# Designing a minibinder against hydroxymyristoyl-ACP dehydratase

The target is hydroxymyristoyl-ACP dehydratase from Turicimonas.

Target sequence: MNSLIPADVAVIEKTENSIVLEFVLAPTLLWFKGHFPVQPILPGVAQLDWVTRFARAYGLCERTVKNIRQIKFTVPMIPRDLIRLHLSFDEKYLSFTYKSFKNNEWITVSQGKVS

Starting binder: MKYKKVVARLPDLYLLHVMRFDGKKIEYIDVIYNKETGKILYSKDGGFVEMSKNHPLYKDLMEVIEEVKQ

Here is the predicted structure of the unmutated complex.
Amino acid sequence: MNSLIPADVAVIEKTENSIVLEFVLAPTLLWFKGHFPVQPILPGVAQLDWVTRFARAYGLCERTVKNIRQIKFTVPMIPRDLIRLHLSFDEKYLSFTYKSFKNNEWITVSQGKVS
Amino acid sequence: MKYKKVVARLPDLYLLHVMRFDGKKIEYIDVIYNKETGKILYSKDGGFVEMSKNHPLYKDLMEVIEEVKQ
């Protein structure tokens, strides 16, 4: 059965108000289903879904997300990418940065804030 | 018949990856529906912007959203 969320998520760092998660984008994620015959791309809404779910699952933020601010998607996220999701909460905003490991470095591929 | 979707349901939002086929090509739209305000946001210019009720796709996307509410 295909999934909407990443499996085998590793916690790389965790503080009282931040967490860094690492995972690989499985080609079987439902978000990749049949949409880009040449090159599947992870939709922005999937990225937002994971921000909210992981922040809640790891105890960073208990409230539900109602608003989206300052979102920027700059580099496509594709199947088999190695991803780090950086989350931080400052009591008002849940901030996120997605990084992908490319060419021996971590590059920012999207970022934003939700509340 | 022309719309397929992948949906994530959050307490206050529906998050949709919508595929629209017009007979020749597939168009992809990311949609966020705010259950409290009834507003549709959609992917544009590297982010999300509110969709006007006059937008050509507004009516179709509301029909898709109504299916999600079921």

All structures and binding outcomes here are computed predictions, not laboratory measurements.

## 1. V6A and M19K

Together, V6A and M19K rank far worse than the starting design. The binder's Val6 rests against target Leu30 and Trp31, while its Met19 has no consistent partner. Alanine would offer that hydrophobic patch less surface, but the variant cannot be placed reliably, and either mutation could be responsible.

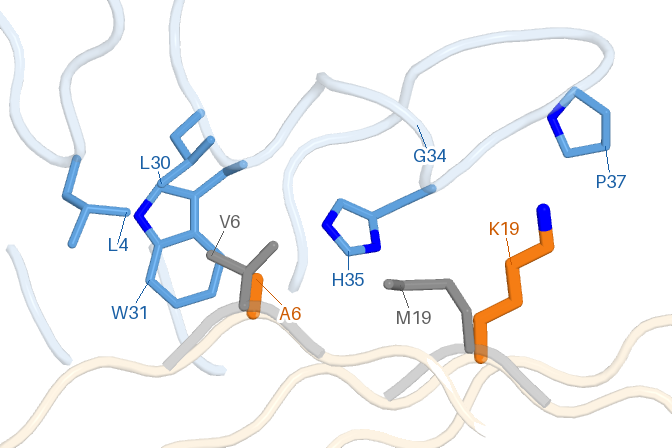
V6A and M19K near target Leu30, Trp31 and His35, with old side chains in gray, new ones in orange and target residues in blue. The close-ups each come from a single predicted structure, whose polar contacts are dashed; the text follows the consensus of the predictions, so the two can differ.

## 2. D22E and G47S

With D22E and G47S, the binder ranks better. Its residue 22 stays clear of the target, and its residue 47 only grazes target Ile71 as either glycine or serine, so the contacts don't explain the gain. Both mutations enter the working design.

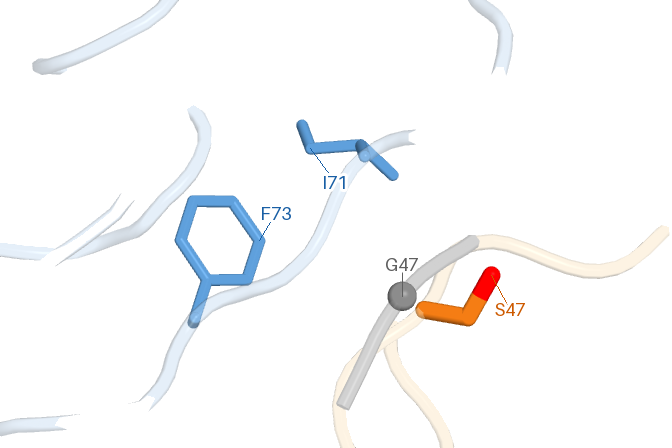
G47S beside target Ile71 and Phe73.

## 3. I26L and Y28A

The pair I26L and Y28A ranks level with the working design and is not kept. At binder position 28, alanine gives up the tyrosine's contact with target His35. Meanwhile, the binder's Leu26 reaches target Phe36, where isoleucine only brushed Gly34, and its Asp12 gains a salt bridge to target Lys66. These gains may offset the missing ring.

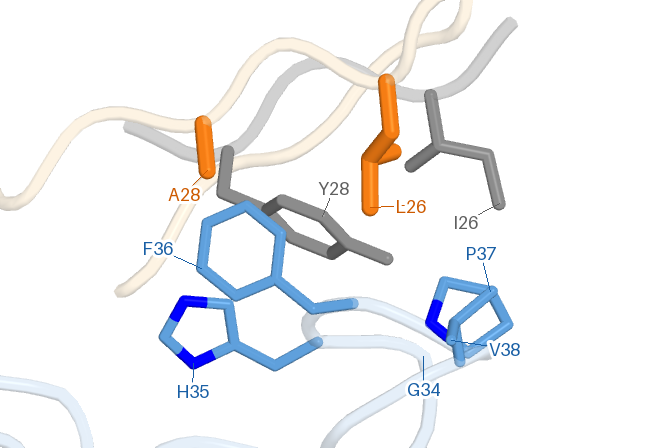
Y28A and I26L near target Gly34, His35 and Phe36.

## 4. L13Y and D30Q

L13Y with D30Q is strongly disfavored by the calculation. In the working design, Leu13 touches target Val65, and Asp30 lies against target Pro43 and Val45 while hydrogen bonding to the Gly44 backbone. Both replacements are larger and might crowd these sites, but the variant has no dependable binding mode to inspect.

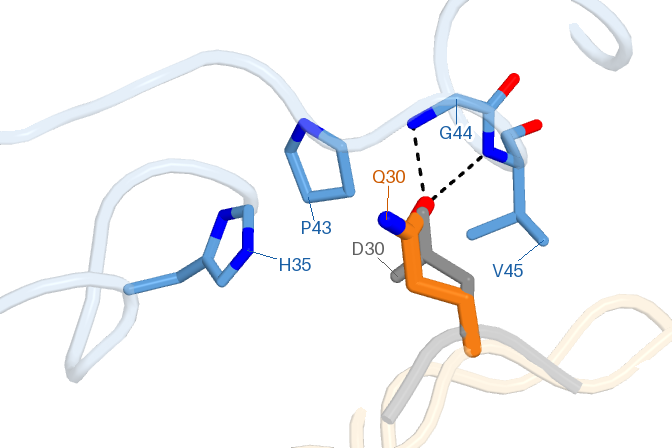
D30Q near target Pro43, Gly44 and Val45.

## 5. V6L and F48I

Combining V6L and F48I ranks far worse. The binder's Val6 meets target Leu30 and Trp31, and its Phe48 sits against target Val45, Leu48 and Phe73. Both positions stay hydrophobic, yet the binder's placement becomes uncertain. Shape probably matters at one or both sites.

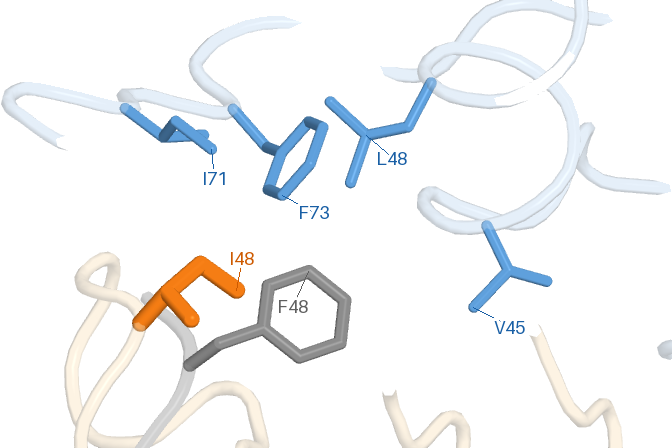
F48I among target Val45, Leu48, Ile71 and Phe73.

## 6. F48T

On its own, F48T ranks far worse, and no reliable complex emerges. Threonine is small and partly polar, so it probably cannot cover target Val45, Leu48 and Phe73 as the ring does. This isolates the binder's Phe48 as important and suggests that losing it could also account for variant 5.

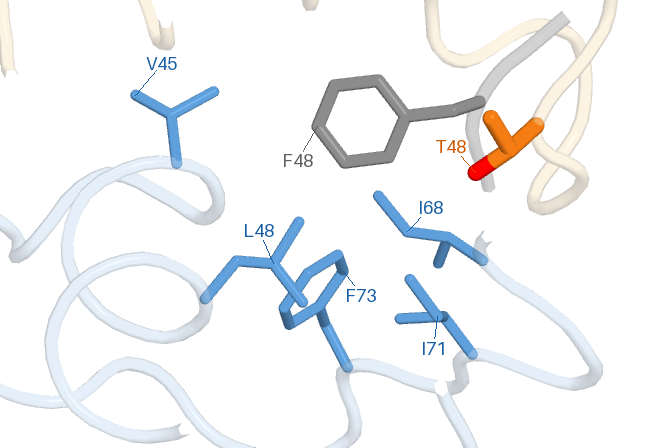
F48T facing target Val45, Leu48, Ile68, Ile71 and Phe73.

## 7. G46Y

The calculation disfavors G46Y. Despite its size, tyrosine in this binder loop only skims target Ile71, Lys72 and Phe73, as glycine did. Elsewhere, the binder's Leu10 and Tyr28 gain contacts, while its His17 loses a hydrogen bond to target His35. The loop may need glycine's flexibility, though the contacts don't settle this.

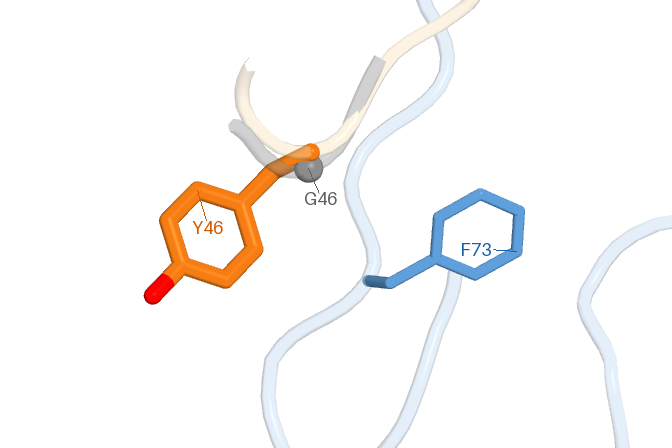
G46Y next to target Phe73.

## 8. L10Q and H17L

L10Q plus H17L ranks far better. The binder's Leu10 made only glancing contact with a polar stretch of target helix. Gln10 hydrogen bonds there to the backbone and side chain of Asp49, as well as to Thr52 and Arg56, and leans on Arg53. An amide can both donate and accept hydrogen bonds, which suits such mixed surroundings.

At binder position 17, leucine gives up histidine's hydrogen bond to target His35 but still nestles against Trp31, His35 and Pro43, a cluster of rings suited to a nonpolar partner. The binder's Asp12 also gains a salt bridge to target Arg56. The credit cannot be divided between the mutations, and both join the working design.

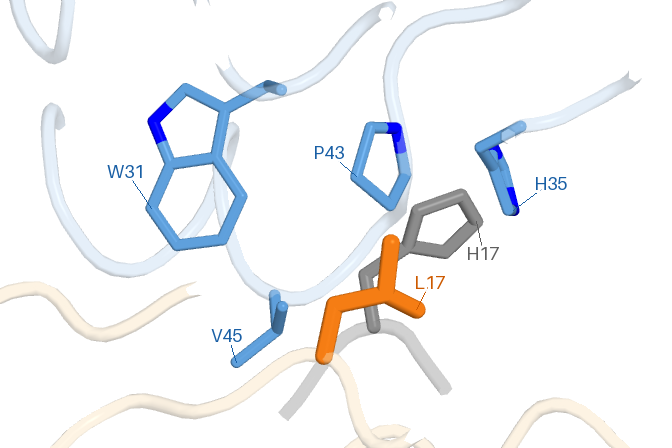
H17L among target Trp31, His35, Pro43 and Val45.

## 9. Y28F

Y28F leaves the ranking essentially unchanged. Removing the hydroxyl costs the binder a hydrogen bond to the backbone of target Gly34, but the ring still lies along Gly34, His35 and Phe36. That bond appears dispensable, though the working design retains tyrosine.

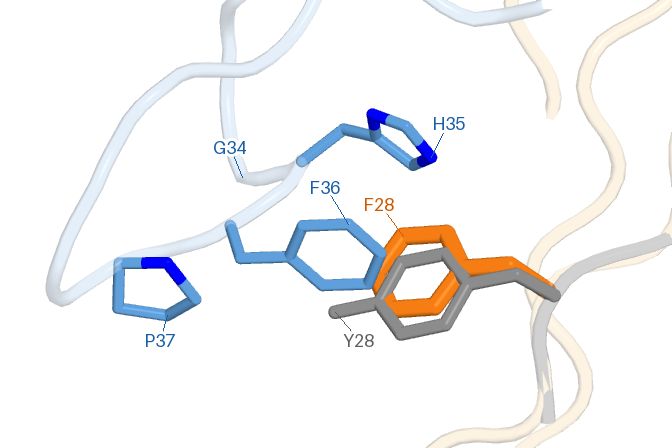
Y28F alongside target Gly34, His35 and Phe36.

## 10. Q10E

The Q10E variant ranks far worse. Glutamate keeps the hydrogen bond to target Thr52 and forms a salt bridge with Arg56, while the binder's Asp12 loses its own bridge to that arginine. The hydrogen bonds to target Asp49 also disappear, and two negative charges now sit close together. Since the side chain's shape hardly changes, repulsion and the missing donor are the likely causes.

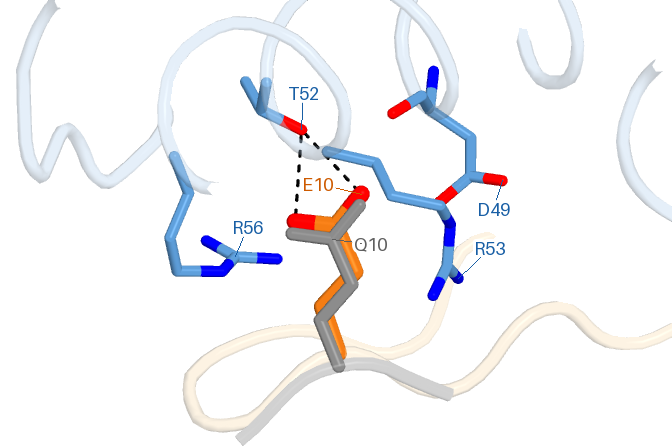
Q10E near target Asp49, Thr52, Arg53 and Arg56.

## 11. L15Y

Introducing L15Y makes no clear difference to the ranking. Tyrosine keeps leucine's contacts with target Val45, Leu48 and Asp49 and adds a hydrogen bond to Thr52. There seems to be room for a ring, but the extra bond brings no evident advantage, so the binder keeps Leu15.

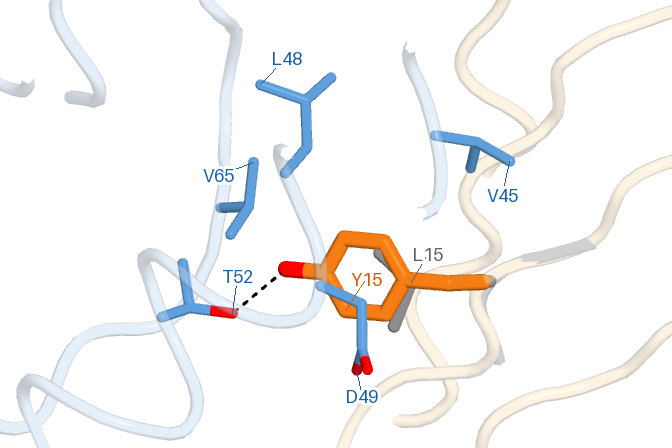
L15Y beside target Val45, Leu48, Asp49 and Thr52.

## 12. L13I

L13I is neither favored nor disfavored by the calculation and is not carried forward. Either isomer touches target Val65, suggesting that a medium aliphatic side chain is enough. The binder's Asp12 loses its salt bridge to target Arg56 here too, which makes that loss a weak explanation for variant 10.

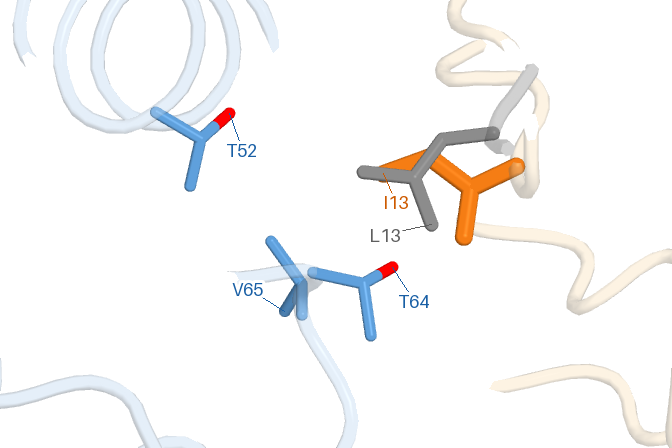
L13I near target Thr52, Thr64 and Val65.

## 13. A8W

With A8W, the design ranks far worse. The binder's Ala8 tucks its methyl group against target Trp31 and Asp49. Tryptophan probably has too little room there, which would explain why the prediction finds no convincing way to dock the variant.

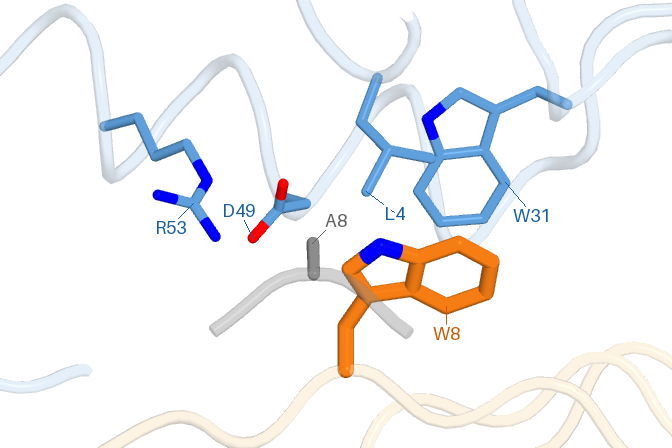
A8W near target Leu4, Trp31, Asp49 and Arg53.

## 14. A8L and F48H

A8L together with F48H is heavily disfavored. The binder's Leu8 still meets target Trp31 and Asp49, but its His48 touches Phe73 instead of Leu48, Ile68 and Ile71. The whole binder moves, and its Arg9 and Gln10 lose backbone-mediated hydrogen bonds to target Arg53 and Asp49, respectively. Extra bulk at position 8 and a more polar ring at 48 are both plausible causes, consistent with the earlier variants there.

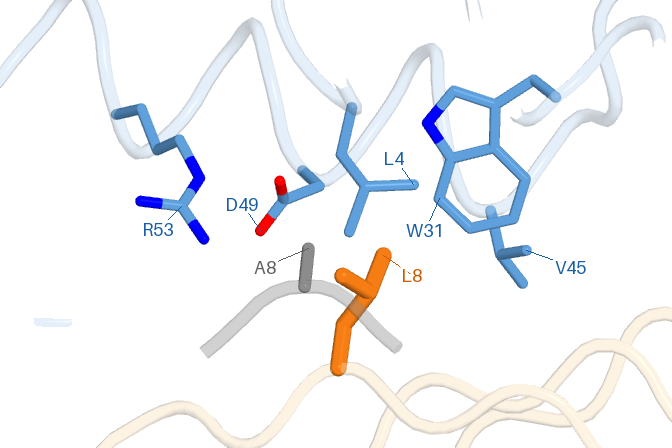
A8L near target Trp31, Val45, Asp49 and Arg53.

## 15. L17M and Y28F

Pairing L17M with Y28F ranks worse. The binder's Met17 keeps leucine's partners, target Trp31, His35 and Pro43, and its Phe28 again lacks the hydrogen bond to target Gly34. The binder's Leu15 and Asp30 also lose interactions with target Val45, although its Phe48 gains one. Because Y28F alone is neutral, suspicion falls on methionine, whose flexible chain may fit less snugly.

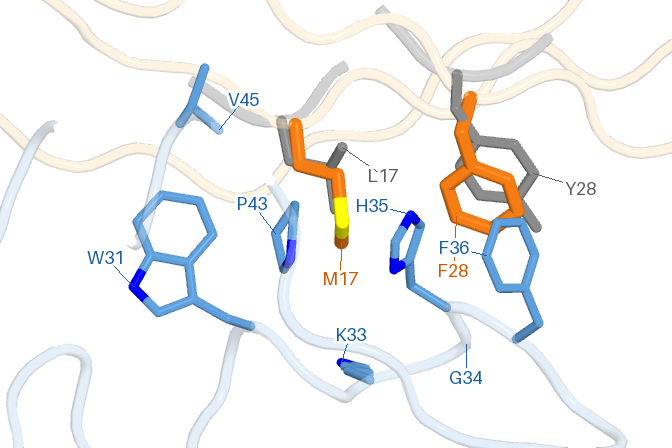
L17M and Y28F around target Trp31, Gly34, His35, Phe36 and Pro43.

## 16. L61F

L61F ranks better and is adopted. This position lies in the binder's helix and has no regular contact with the target before or after. Elsewhere, the binder's Ile32 gains contact with target Val65, while its Leu15 and Asp30 lose interactions with target Leu48 and Val45, respectively. The ring may adjust the binder's internal packing, but the interface offers no clear explanation.

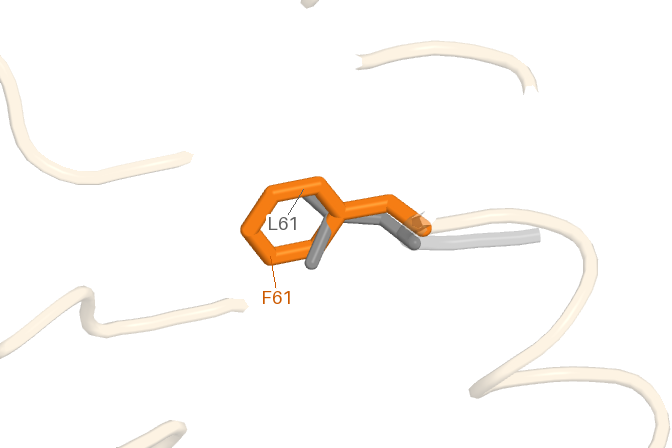
L61F, with no target residue close enough to be drawn.

## What the target wants

The best design carries L10Q, H17L, D22E, G47S and L61F. It ranks far better than the start, and its interface is predicted with confidence.

Final binder: MKYKKVVARQPDLYLLLVMRFEGKKIEYIDVIYNKETGKILYSKDGSFVEMSKNHPLYKDFMEVIEEVKQ

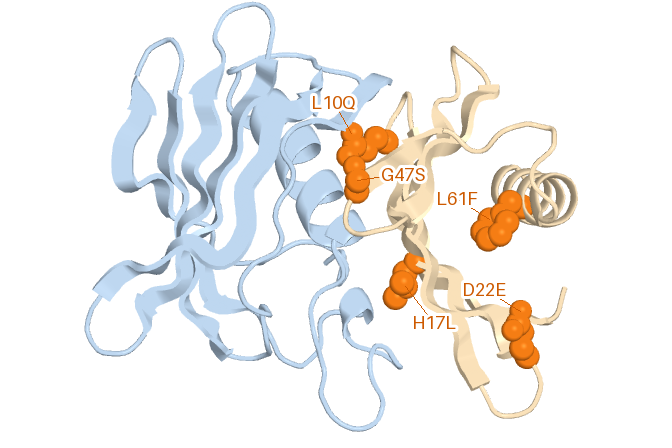
The final complex, with the target in pale blue, the binder in pale orange and side chains that differ from the start as orange spheres.

The predictions favor a binder sheet that matches the target's nonpolar patches closely. The clearest preference is for a large hydrophobic ring at binder position 48, facing target Leu48, Ile68, Ile71 and Phe73. Around target Trp31, the favored binder has Val6, a small Ala8 and Leu17. Its position 13 accepts leucine or isoleucine against target Val65, 15 accepts leucine or tyrosine over Val45, and 28 accepts either tyrosine or phenylalanine along His35 and Phe36.

At the target's polar stretch around Asp49 and Thr52, the calculation favors a neutral hydrogen-bonding glutamine at binder position 10. It disfavors a negative charge there, bulk at 8, a smaller or more polar residue at 48, tyrosine in place of Gly46 and probably methionine at 17. The binder's Val6 and Asp30 are reasonable to keep, although neither is tested alone. Positions away from the interface, such as Phe61, can also improve the predicted ranking.